# Antibody substitutions against a Nonomuraea angiospora AMP-binding enzyme

Target, an AMP-binding enzyme from Nonomuraea angiospora (possibly a single domain): MKDVVRRAGENVSCQEVEAVLRDQPGVLDAAVIPRPDPIRGEEVWAFLQVEEVPTQPHLVRERAEAVLRGAREALARHKLPRYVSLVDRFERTPTERIVKRRLAERGEQVPTYDFGERR

Starting Fv, with heavy (HC) and light (LC) chains each numbered sequentially: VH: EVQLVQSGAEVKKPGESLKISCKGSGYTFTSFFIGWVRQMPGKGLEWMGVIKPRNSGKRYSPSFQGQVTISADKSISTAYLQWSSLKASDTAMYYCARTREEDGDSSSFFALAVWGKGTTVTVSS VL: QSVLTQPPSASGTPGQRVTISCSGSSSISENASFYWYQQLPGTAPKLFIYRNDERPSGVPDRFSGSKSGTSASLAISGLRSEDEADYYCAANDNRRNGLVFGTGTKVTVL

Folding the sequences together gives this model.
């Protein structure tokens, strides 16, 4: 609704993070949602639309790391995604905005890298 | 005055490589997507794929994945469509087209608003 | 089979209303946005309708688009000889995550 991730008492704008991620090499589009976290309340979870979604864990890590390397130049550390999921497509509304309400469920089914504390 | 200028007609033999171009002018090239559309002689339109020139983000139609390479050189405002080994079945008209919407929060690469005049590719033995 | 199916042809006399259907297969989302393109003989396609029912600047208001579920329709009121062309619908395809064109309809003005 407000399109915000509430992380450790701070509000992180999904739109701000998405804009930075959309500029990263090879990213066609991006969506950010909150992921519930027992310590931080919510963590930043990014979904990146890429040309080919790798299935091998080391390739997933390499893509996620390359994207965050670029994102660090534009985002404060607490705004960086903890989780990066790779997708080949997004579901969209009739006005072609990304439908976020089912991304969490989808995120359990796609290659995802968890940066943990080292983001 | 927004224009997409495509490279000239090509006559090739099977097995040859080819790279055709689409130069954008009159707008900020890196703010929009470029799509490629095939039209075989006497047939309808087929979407081949799309590229975001700013960062080379791209998507191919499943029918064209692995069959062509879509690329862009943003320093010269040009998108490309490339084959490593042409087949006779690649004989067609190839259009490039720019999206209506800029890349942004609600951006879409589905509405193709500005079209090049096309490049005819003929592949025959 | 075809993802977006259109009648191969449609015809009318000047002043008539012509409607072209575009029927989506099961792969088309209920939320899909539909587009329509006019292709005059020997020319590149031109965007006539986007996001189901919106017209770009310069497209006459006698062209109108509509959507019902996974199907779309283009209507041409007050048919004129310059409307003789091929018309293609298009939409996003969830399976392909890209644009899909319909089979095309040749409109003839009698």
């Amino acid at each position: 609704m407000k399109d915000v991730v509430r992380r450790a008492g701070e509000n992180v704008s999904c739109q701000e993070v998405e804009a930075v991620l959309r500029d990263q090499p090879g990213v066609l589009d991006a969506a950010v949602i909150p992921r519930p976290d027992p310590i931080r309340g919510e963590e930043v979870w990014a979904f990146l639309q890429v040309e080919e979604v790798p299935t091998q864990p080391h390739l997933v890590r390499e893509r996620a790391e390359a994207v965050l390397r670029g994102a660090r130049e534009a985002l404060a550390r607490h705004k960086l995604p903890r989780y990066v999921s790779l997708v080949d497509r997004f579901e969209r509304t009739p006005t072609e905005r990304i439908v976020k309400r089912r991304l969490a469920e989808r995120g359990e089914q796609v290659p995802t890298y968890d940066f943990g504390e080292r983001r | 005055e927004v224009q997409l200028v495509q490279s000239g007609a090509e006559v090739k033999k099977p097995g040859e490589s080819l790279k055709i171009s689409c130069k954008g002018s009159g707008y900020t090239f890196t703010s929009f997507f470029i799509g490629w559309v095939r039209q075989m002689p006497g047939k309808g339109l087929e979407w081949m794929g799309v590229i975001k020139p700013r960062n080379s983000g791209k998507r191919y139609s499943p029918s064209f994945q692995g069959q062509v390479t879509i690329s862009a050189d943003k320093s010269i405002s040009t998108a490309y469509l490339q084959w490593s080994s042409l087949k006779a079945s690649d004989t067609a008209m190839y259009y490039c087209a720019r999206t209506r919407e800029e890349d942004g929060d609600s951006s879409s690469f589905f509405a193709l608003a500005v079209w090049g005049k096309g490049t005819t590719v003929t592949v025959s033995s | 089979q075809s993802v977006l199916t259109q009648p191969p042809s449609a015809s009318g006399t000047p002043g008539q209303r012509v409607t072209i259907s575009c029927s989506g297969s099961s792969s088309i989302s209920e939320n899909a946005s539909f587009y329509w393109y006019q292709q005059l003989p020997g020319t590149a396609p031109k965007l006539f309708i986007y996001r189901n029912d919106e017209r770009p600047s310069g497209v006459p208001d006698r062209f109108s688009g509509s959507k019902s579920g996974t199907s779309a329709s283009l209507a041409i009121s007050g048919l004129r000889s310059e409307d003789e062309a091929d018309y293609y619908c298009a939409a996003n395809d969830n399976r392909r995550n890209g644009l899909v064109f319909g089979t095309g309809t040749k409109v003839t003005v009698l």

All structures and binding outcomes here are computed predictions, unsupported by any affinity measurement.

## CDR-H2 and the light-chain loops

HC Gly57Ser is expected to reduce affinity sharply relative to the starting design, the first parent. In CDR-H2, the glycine only grazes target Gly26, Val27 and Leu28. The serine mutant cannot be placed reliably, so its contacts are unknown, but a hydroxyl may fit poorly beside this largely nonpolar stretch.

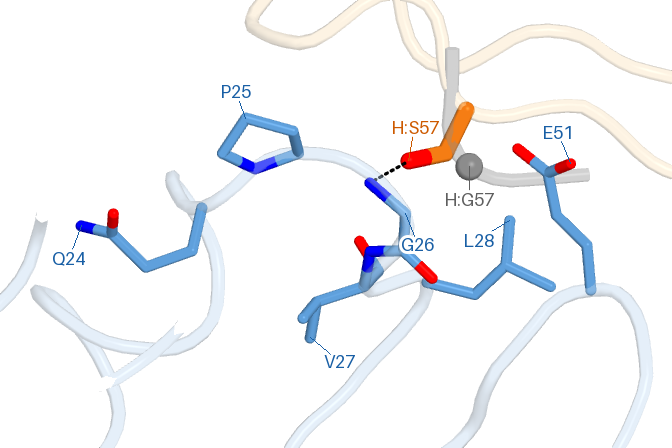
HC Gly57Ser near target Gly26, Val27 and Leu28, with the old side chain gray, the new one orange and target residues blue. Only one of the repeated predictions is pictured each time, with dashes for its possible hydrogen bonds; some don't hold up in repeat predictions, and the text doesn't count them.

LC Asn97Phe underperforms the parent in silico. This CDR-L3 asparagine hydrogen-bonds to the backbone of target Asp88 and rests against Arg89. The mutant's binding mode is uncertain, but a phenyl ring cannot supply that bond, which plausibly contributes to the loss.

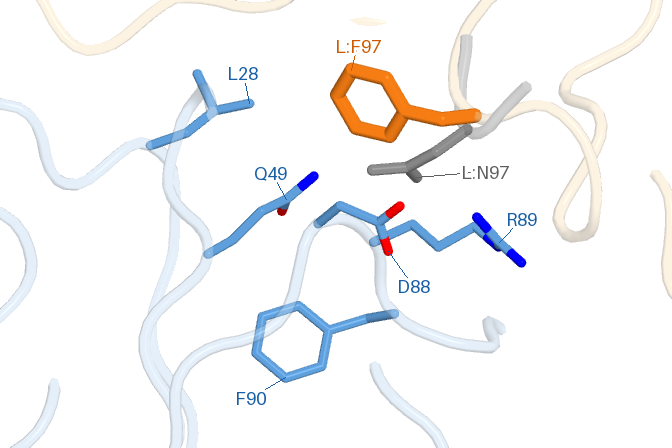
LC Asn97Phe near target Asp88, Arg89 and Phe90.

With HC Asn55Asp and LC Asn94Tyr together, predicted affinity is much lower. HC Asn55 in CDR-H2 hydrogen-bonds to the backbone of target Arg22, Gln24 and Val27, while LC Asn94 in CDR-L3 bonds to target Arg89 through its own backbone. Aspartate lacks the amide's hydrogen-bond donor and tyrosine adds bulk. No dependable complex emerges, and neither substitution can be singled out.

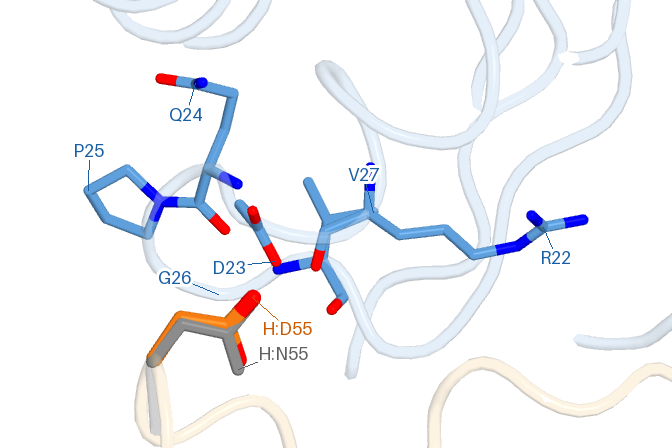
HC Asn55Asp, overlaid on the parent's pose, beside target Arg22 through Val27.

The mutant combining HC Ser108Ala and LC Asn94Val also underperforms markedly in silico. Alanine removes the CDR-H3 hydroxyl that bonds to target Glu96, and valine puts a branched side chain where the LC backbone meets target Arg89. Either could be responsible, and the mutant's position on the target is unresolved.

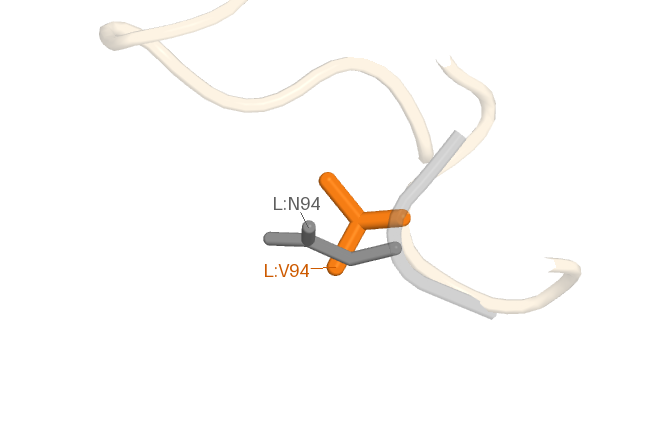
LC Asn94Val, with no target residue near enough to be drawn.

Pairing LC Asn31Asp with LC Asn94Gln lowers predicted affinity. LC Asn31 in CDR-L1 skims target Glu91 through Pro94, so aspartate could be repelled by Glu91. Glutamine keeps an amide at LC 94 but lengthens it. Without a trustworthy model of the complex, the cause stays open.

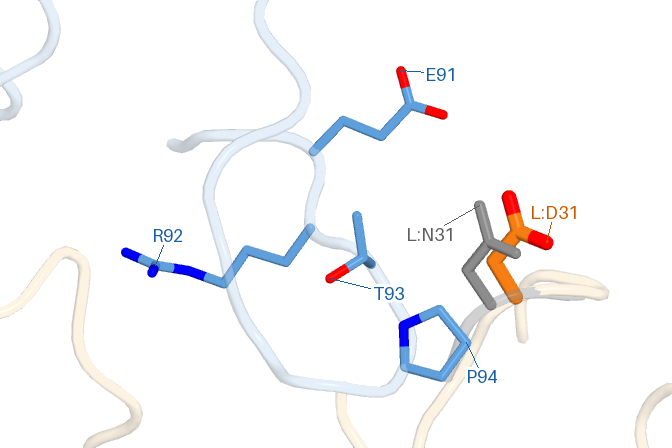
LC Asn31Asp beside target Glu91, Arg92, Thr93 and Pro94.

## CDR-H3 and neighbouring loops

HC Gly104Gln together with LC Asn94Gln is expected to enhance affinity, and this mutant becomes the parent. The CDR-H3 glycine hardly reaches target Arg22, whereas glutamine lies along Ala19 and Arg22 and hydrogen-bonds to Asp23 and the Ala19 backbone. A long, neutral amide seems well suited to this charged helix.

Meanwhile, LC Gln94 only brushes target Arg89, HC Phe33 and Phe109 lose contact with target Leu28, and HC Asp105 loses its bond to target Gln15. The contacts point to HC Gln104 as the source of the gain, but neither substitution is tested alone.

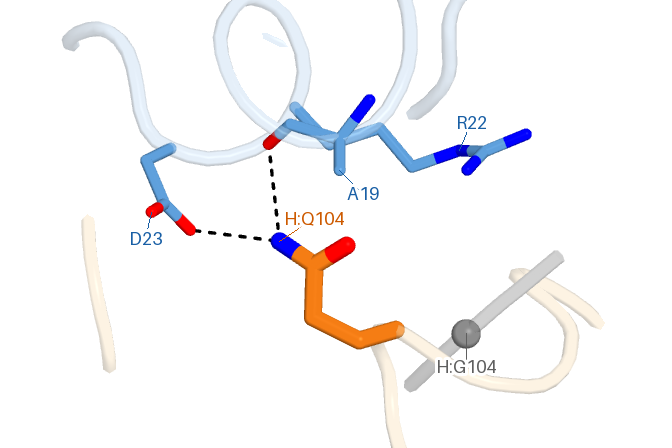
HC Gly104Gln with target Ala19, Arg22 and Asp23.

HC Gly57Ala outperforms the new parent in silico and is carried forward. Where glycine made only glancing contact, the methyl group nestles against target Gly26, Val27 and Leu28. It probably fills a small space without the polar group that serine brings. Elsewhere, the LC Arg95 backbone gains a bond to target Arg89, and HC Asn55 loses a backbone bond to target Gly26.

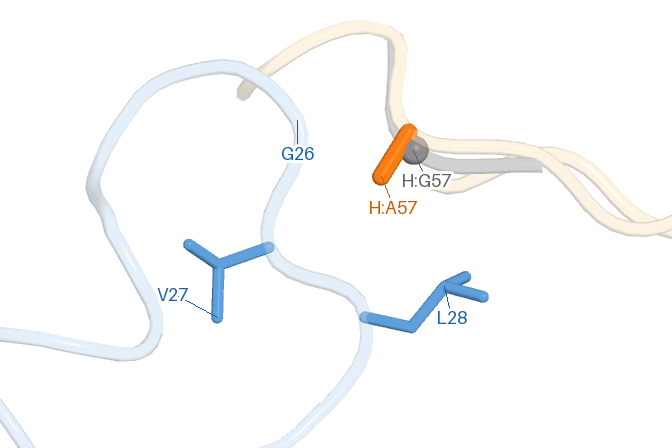
HC Gly57Ala with target Gly26, Val27 and Leu28.

For LC Ser33Arg, predicted affinity is far lower. The CDR-L1 serine sits against target Glu96. Arginine keeps that contact, adds Thr95 and bonds to the Pro94 backbone, but forms no salt bridge. HC Arg59 gains a bond to the target Asp88 backbone, yet HC Lys52 loses its bond to target Val27, and HC Arg54 and Gln104 lose packing with the target helix. The larger side chain may shift the antibody at the expense of these heavy-chain contacts.

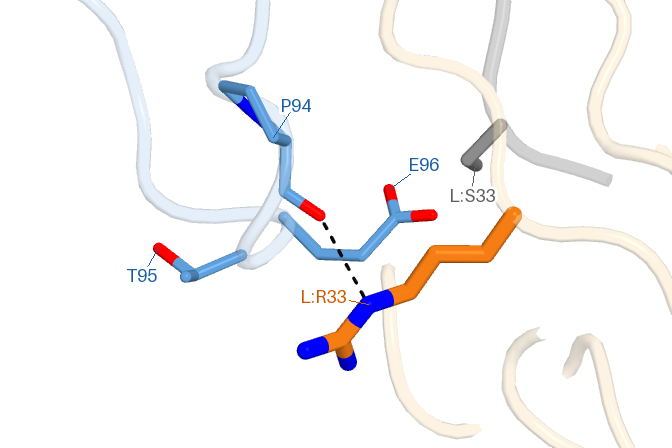
LC Ser33Arg with target Pro94, Thr95 and Glu96.

Predicted affinity is higher with HC Phe109Gln, which is kept in the parent. By this stage the CDR-H3 phenylalanine has only a marginal contact with target Gln49, and glutamine turns it into a hydrogen bond. An amide appears to match this polar neighbour better than an underused ring does. HC Phe33 also regains target Leu28, and HC Ser106 gains a bond to target Arg22.

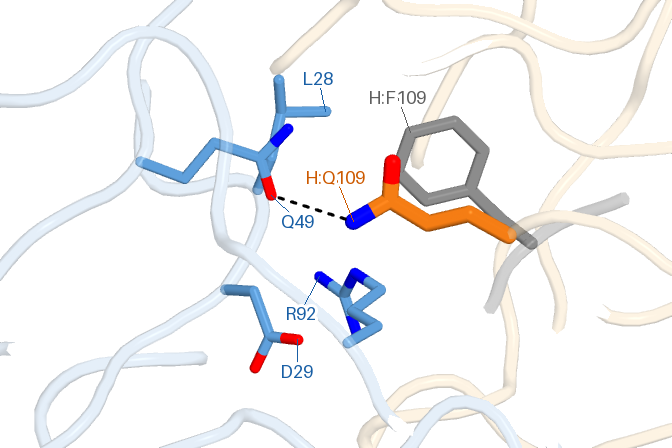
HC Phe109Gln near target Leu28, Asp29, Gln49 and Arg92.

## Around target residues 22–29

HC Ala57Thr is expected to reduce affinity substantially. Threonine keeps alanine's contacts, reaches target Glu51 and bonds to the backbone of Gly26 and Val27, while the HC Lys58 backbone gains a bond to Glu51. However, HC Asn55 loses its bond to target Arg22, and HC Tyr60 leaves Glu51. Taken with serine and alanine, this suggests a site that suits a methyl group but not a larger, hydroxyl-bearing side chain, even one that forms new bonds.

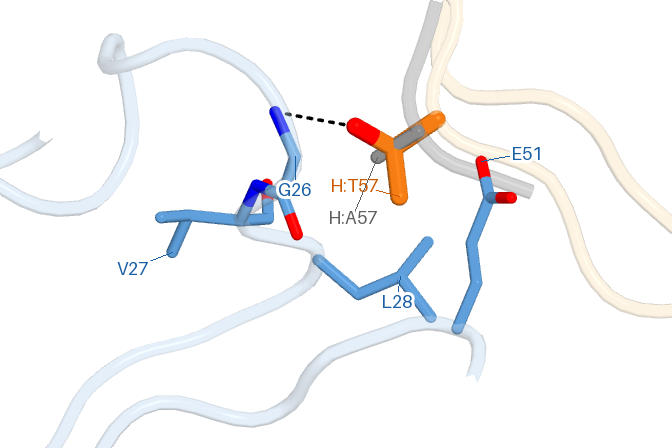
HC Ala57Thr with target Gly26, Val27, Leu28 and Glu51.

The combination of HC Asn55Asp and HC Ser106Leu strongly underperforms in silico. Aspartate again alters the amide that binds the target backbone. Leucine removes the hydroxyl from a CDR-H3 residue that bonds to target Arg22 and Asp29. The mutant has no reliable placement, and although both mutants carrying HC Asp55 fare badly, each includes another substitution.

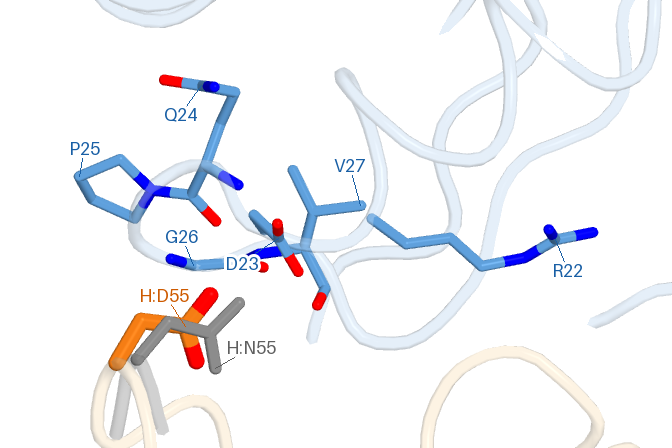
HC Asn55Asp, superimposed on the parent's pose, near target Arg22, Gln24 and Val27.

HC Arg54Asn gives lower predicted affinity. The CDR-H2 arginine lies against target Asp23 and forms a salt bridge with it, which asparagine replaces with a neutral hydrogen bond. HC Gln104 also loses its hold on target Ala19 and its backbone bond to Arg22. New contacts from HC Ser108 to target Glu96 and from LC Gln94 to target Arg92 apparently do not compensate.

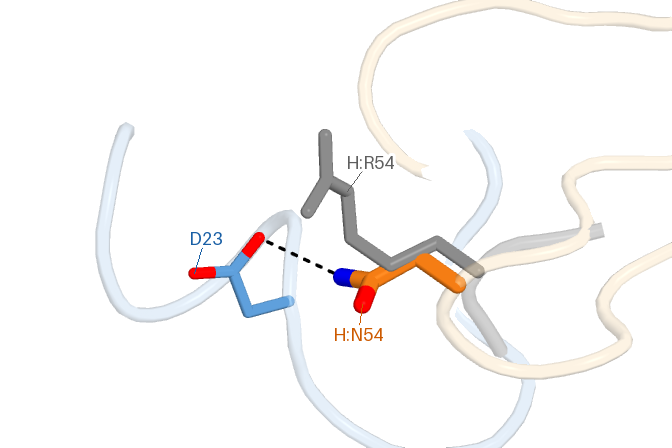
HC Arg54Asn with target Asp23.

## Target Leu28 and the Arg92–Glu96 loop

HC Phe110Asn is expected to reduce affinity. The CDR-H3 ring rests against target Arg92 and Glu96, whereas asparagine offers only a hydrogen bond to Glu96. Broad contact with these long side chains seems to be worth more than the polar bond.

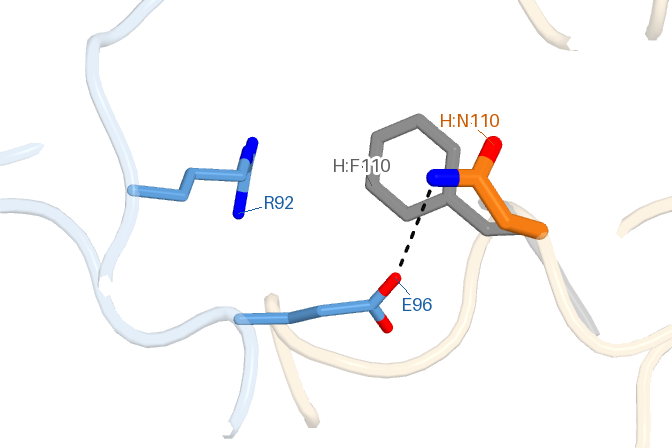
HC Phe110Asn with target Arg92 and Glu96.

HC Phe33Leu underperforms the parent by a wide margin in silico. The CDR-H1 phenylalanine touches target Leu28, but the smaller leucine makes no persistent contact with the target. HC Gln104 also loses target Ala19 and its packing against Arg22. Hydrophobicity alone therefore appears insufficient, and the ring's reach or shape probably matters.

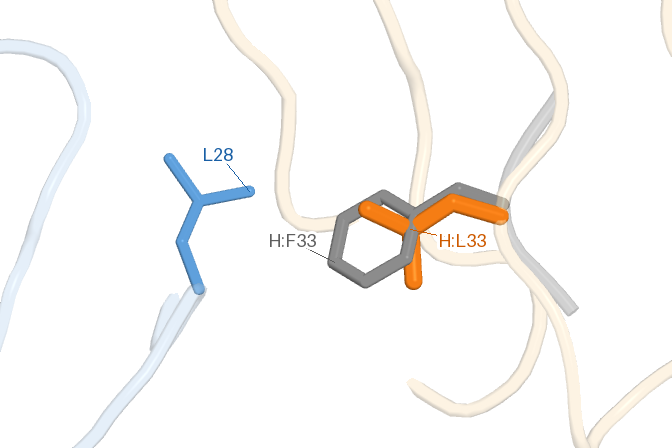
HC Phe33Leu with target Leu28.

LC Arg51Lys leaves predicted affinity essentially unchanged, and the parent is retained. The CDR-L2 arginine lies against target Thr95 and Glu96, while lysine only grazes them, and HC Ser106 loses its bond to target Arg22. The contacts do not explain this tolerance, though the conserved positive charge may.

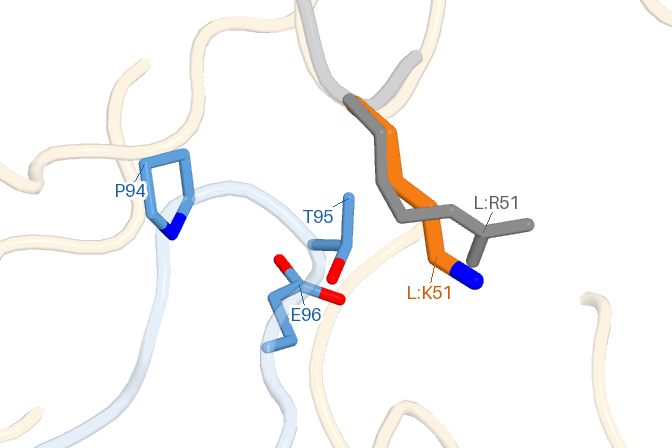
LC Arg51Lys near target Pro94, Thr95 and Glu96.

## The complete interface

The best design carries HC Gly57Ala, HC Gly104Gln, HC Phe109Gln and LC Asn94Gln. It far outperforms the starting design in silico, and its interface is modelled with confidence.

Final sequences: VH: EVQLVQSGAEVKKPGESLKISCKGSGYTFTSFFIGWVRQMPGKGLEWMGVIKPRNSAKRYSPSFQGQVTISADKSISTAYLQWSSLKASDTAMYYCARTREEDQDSSSQFALAVWGKGTTVTVSS VL: QSVLTQPPSASGTPGQRVTISCSGSSSISENASFYWYQQLPGTAPKLFIYRNDERPSGVPDRFSGSKSGTSASLAISGLRSEDEADYYCAANDQRRNGLVFGTGTKVTVL

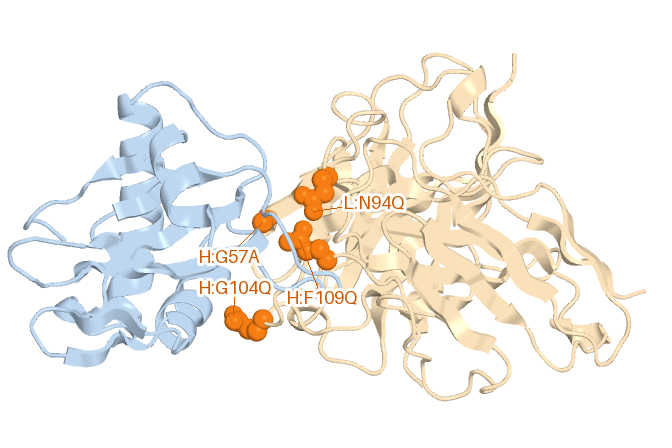
The final complex, with the target pale blue, the antibody pale orange and side chains that differ from the start shown as orange spheres.

At the target's Ala19–Asp23 helix, the predictions favor a positive charge at HC 54 for Asp23 and, with less direct evidence, a long amide at HC 104. Along target Arg22–Leu28, they favor alanine at HC 57 and an aromatic ring at HC 33, with HC Lys52 and Asn55 bonding to the exposed backbone. Target Gln49 is best served by glutamine at HC 109.

Along the target's Asp88–Glu96 loop, the predictions favor phenylalanine at HC 110, a small residue at LC 33 and asparagine at LC 97, with either arginine or lysine at LC 51.

They disfavor hydroxyl side chains at HC 57, bulk at LC 33 or LC 97, and loss of the HC 54 charge or of the rings at HC 33 and HC 110. Aspartate at HC 55 is suspect but never isolated. New hydrogen bonds are not expected to help when they displace established contacts.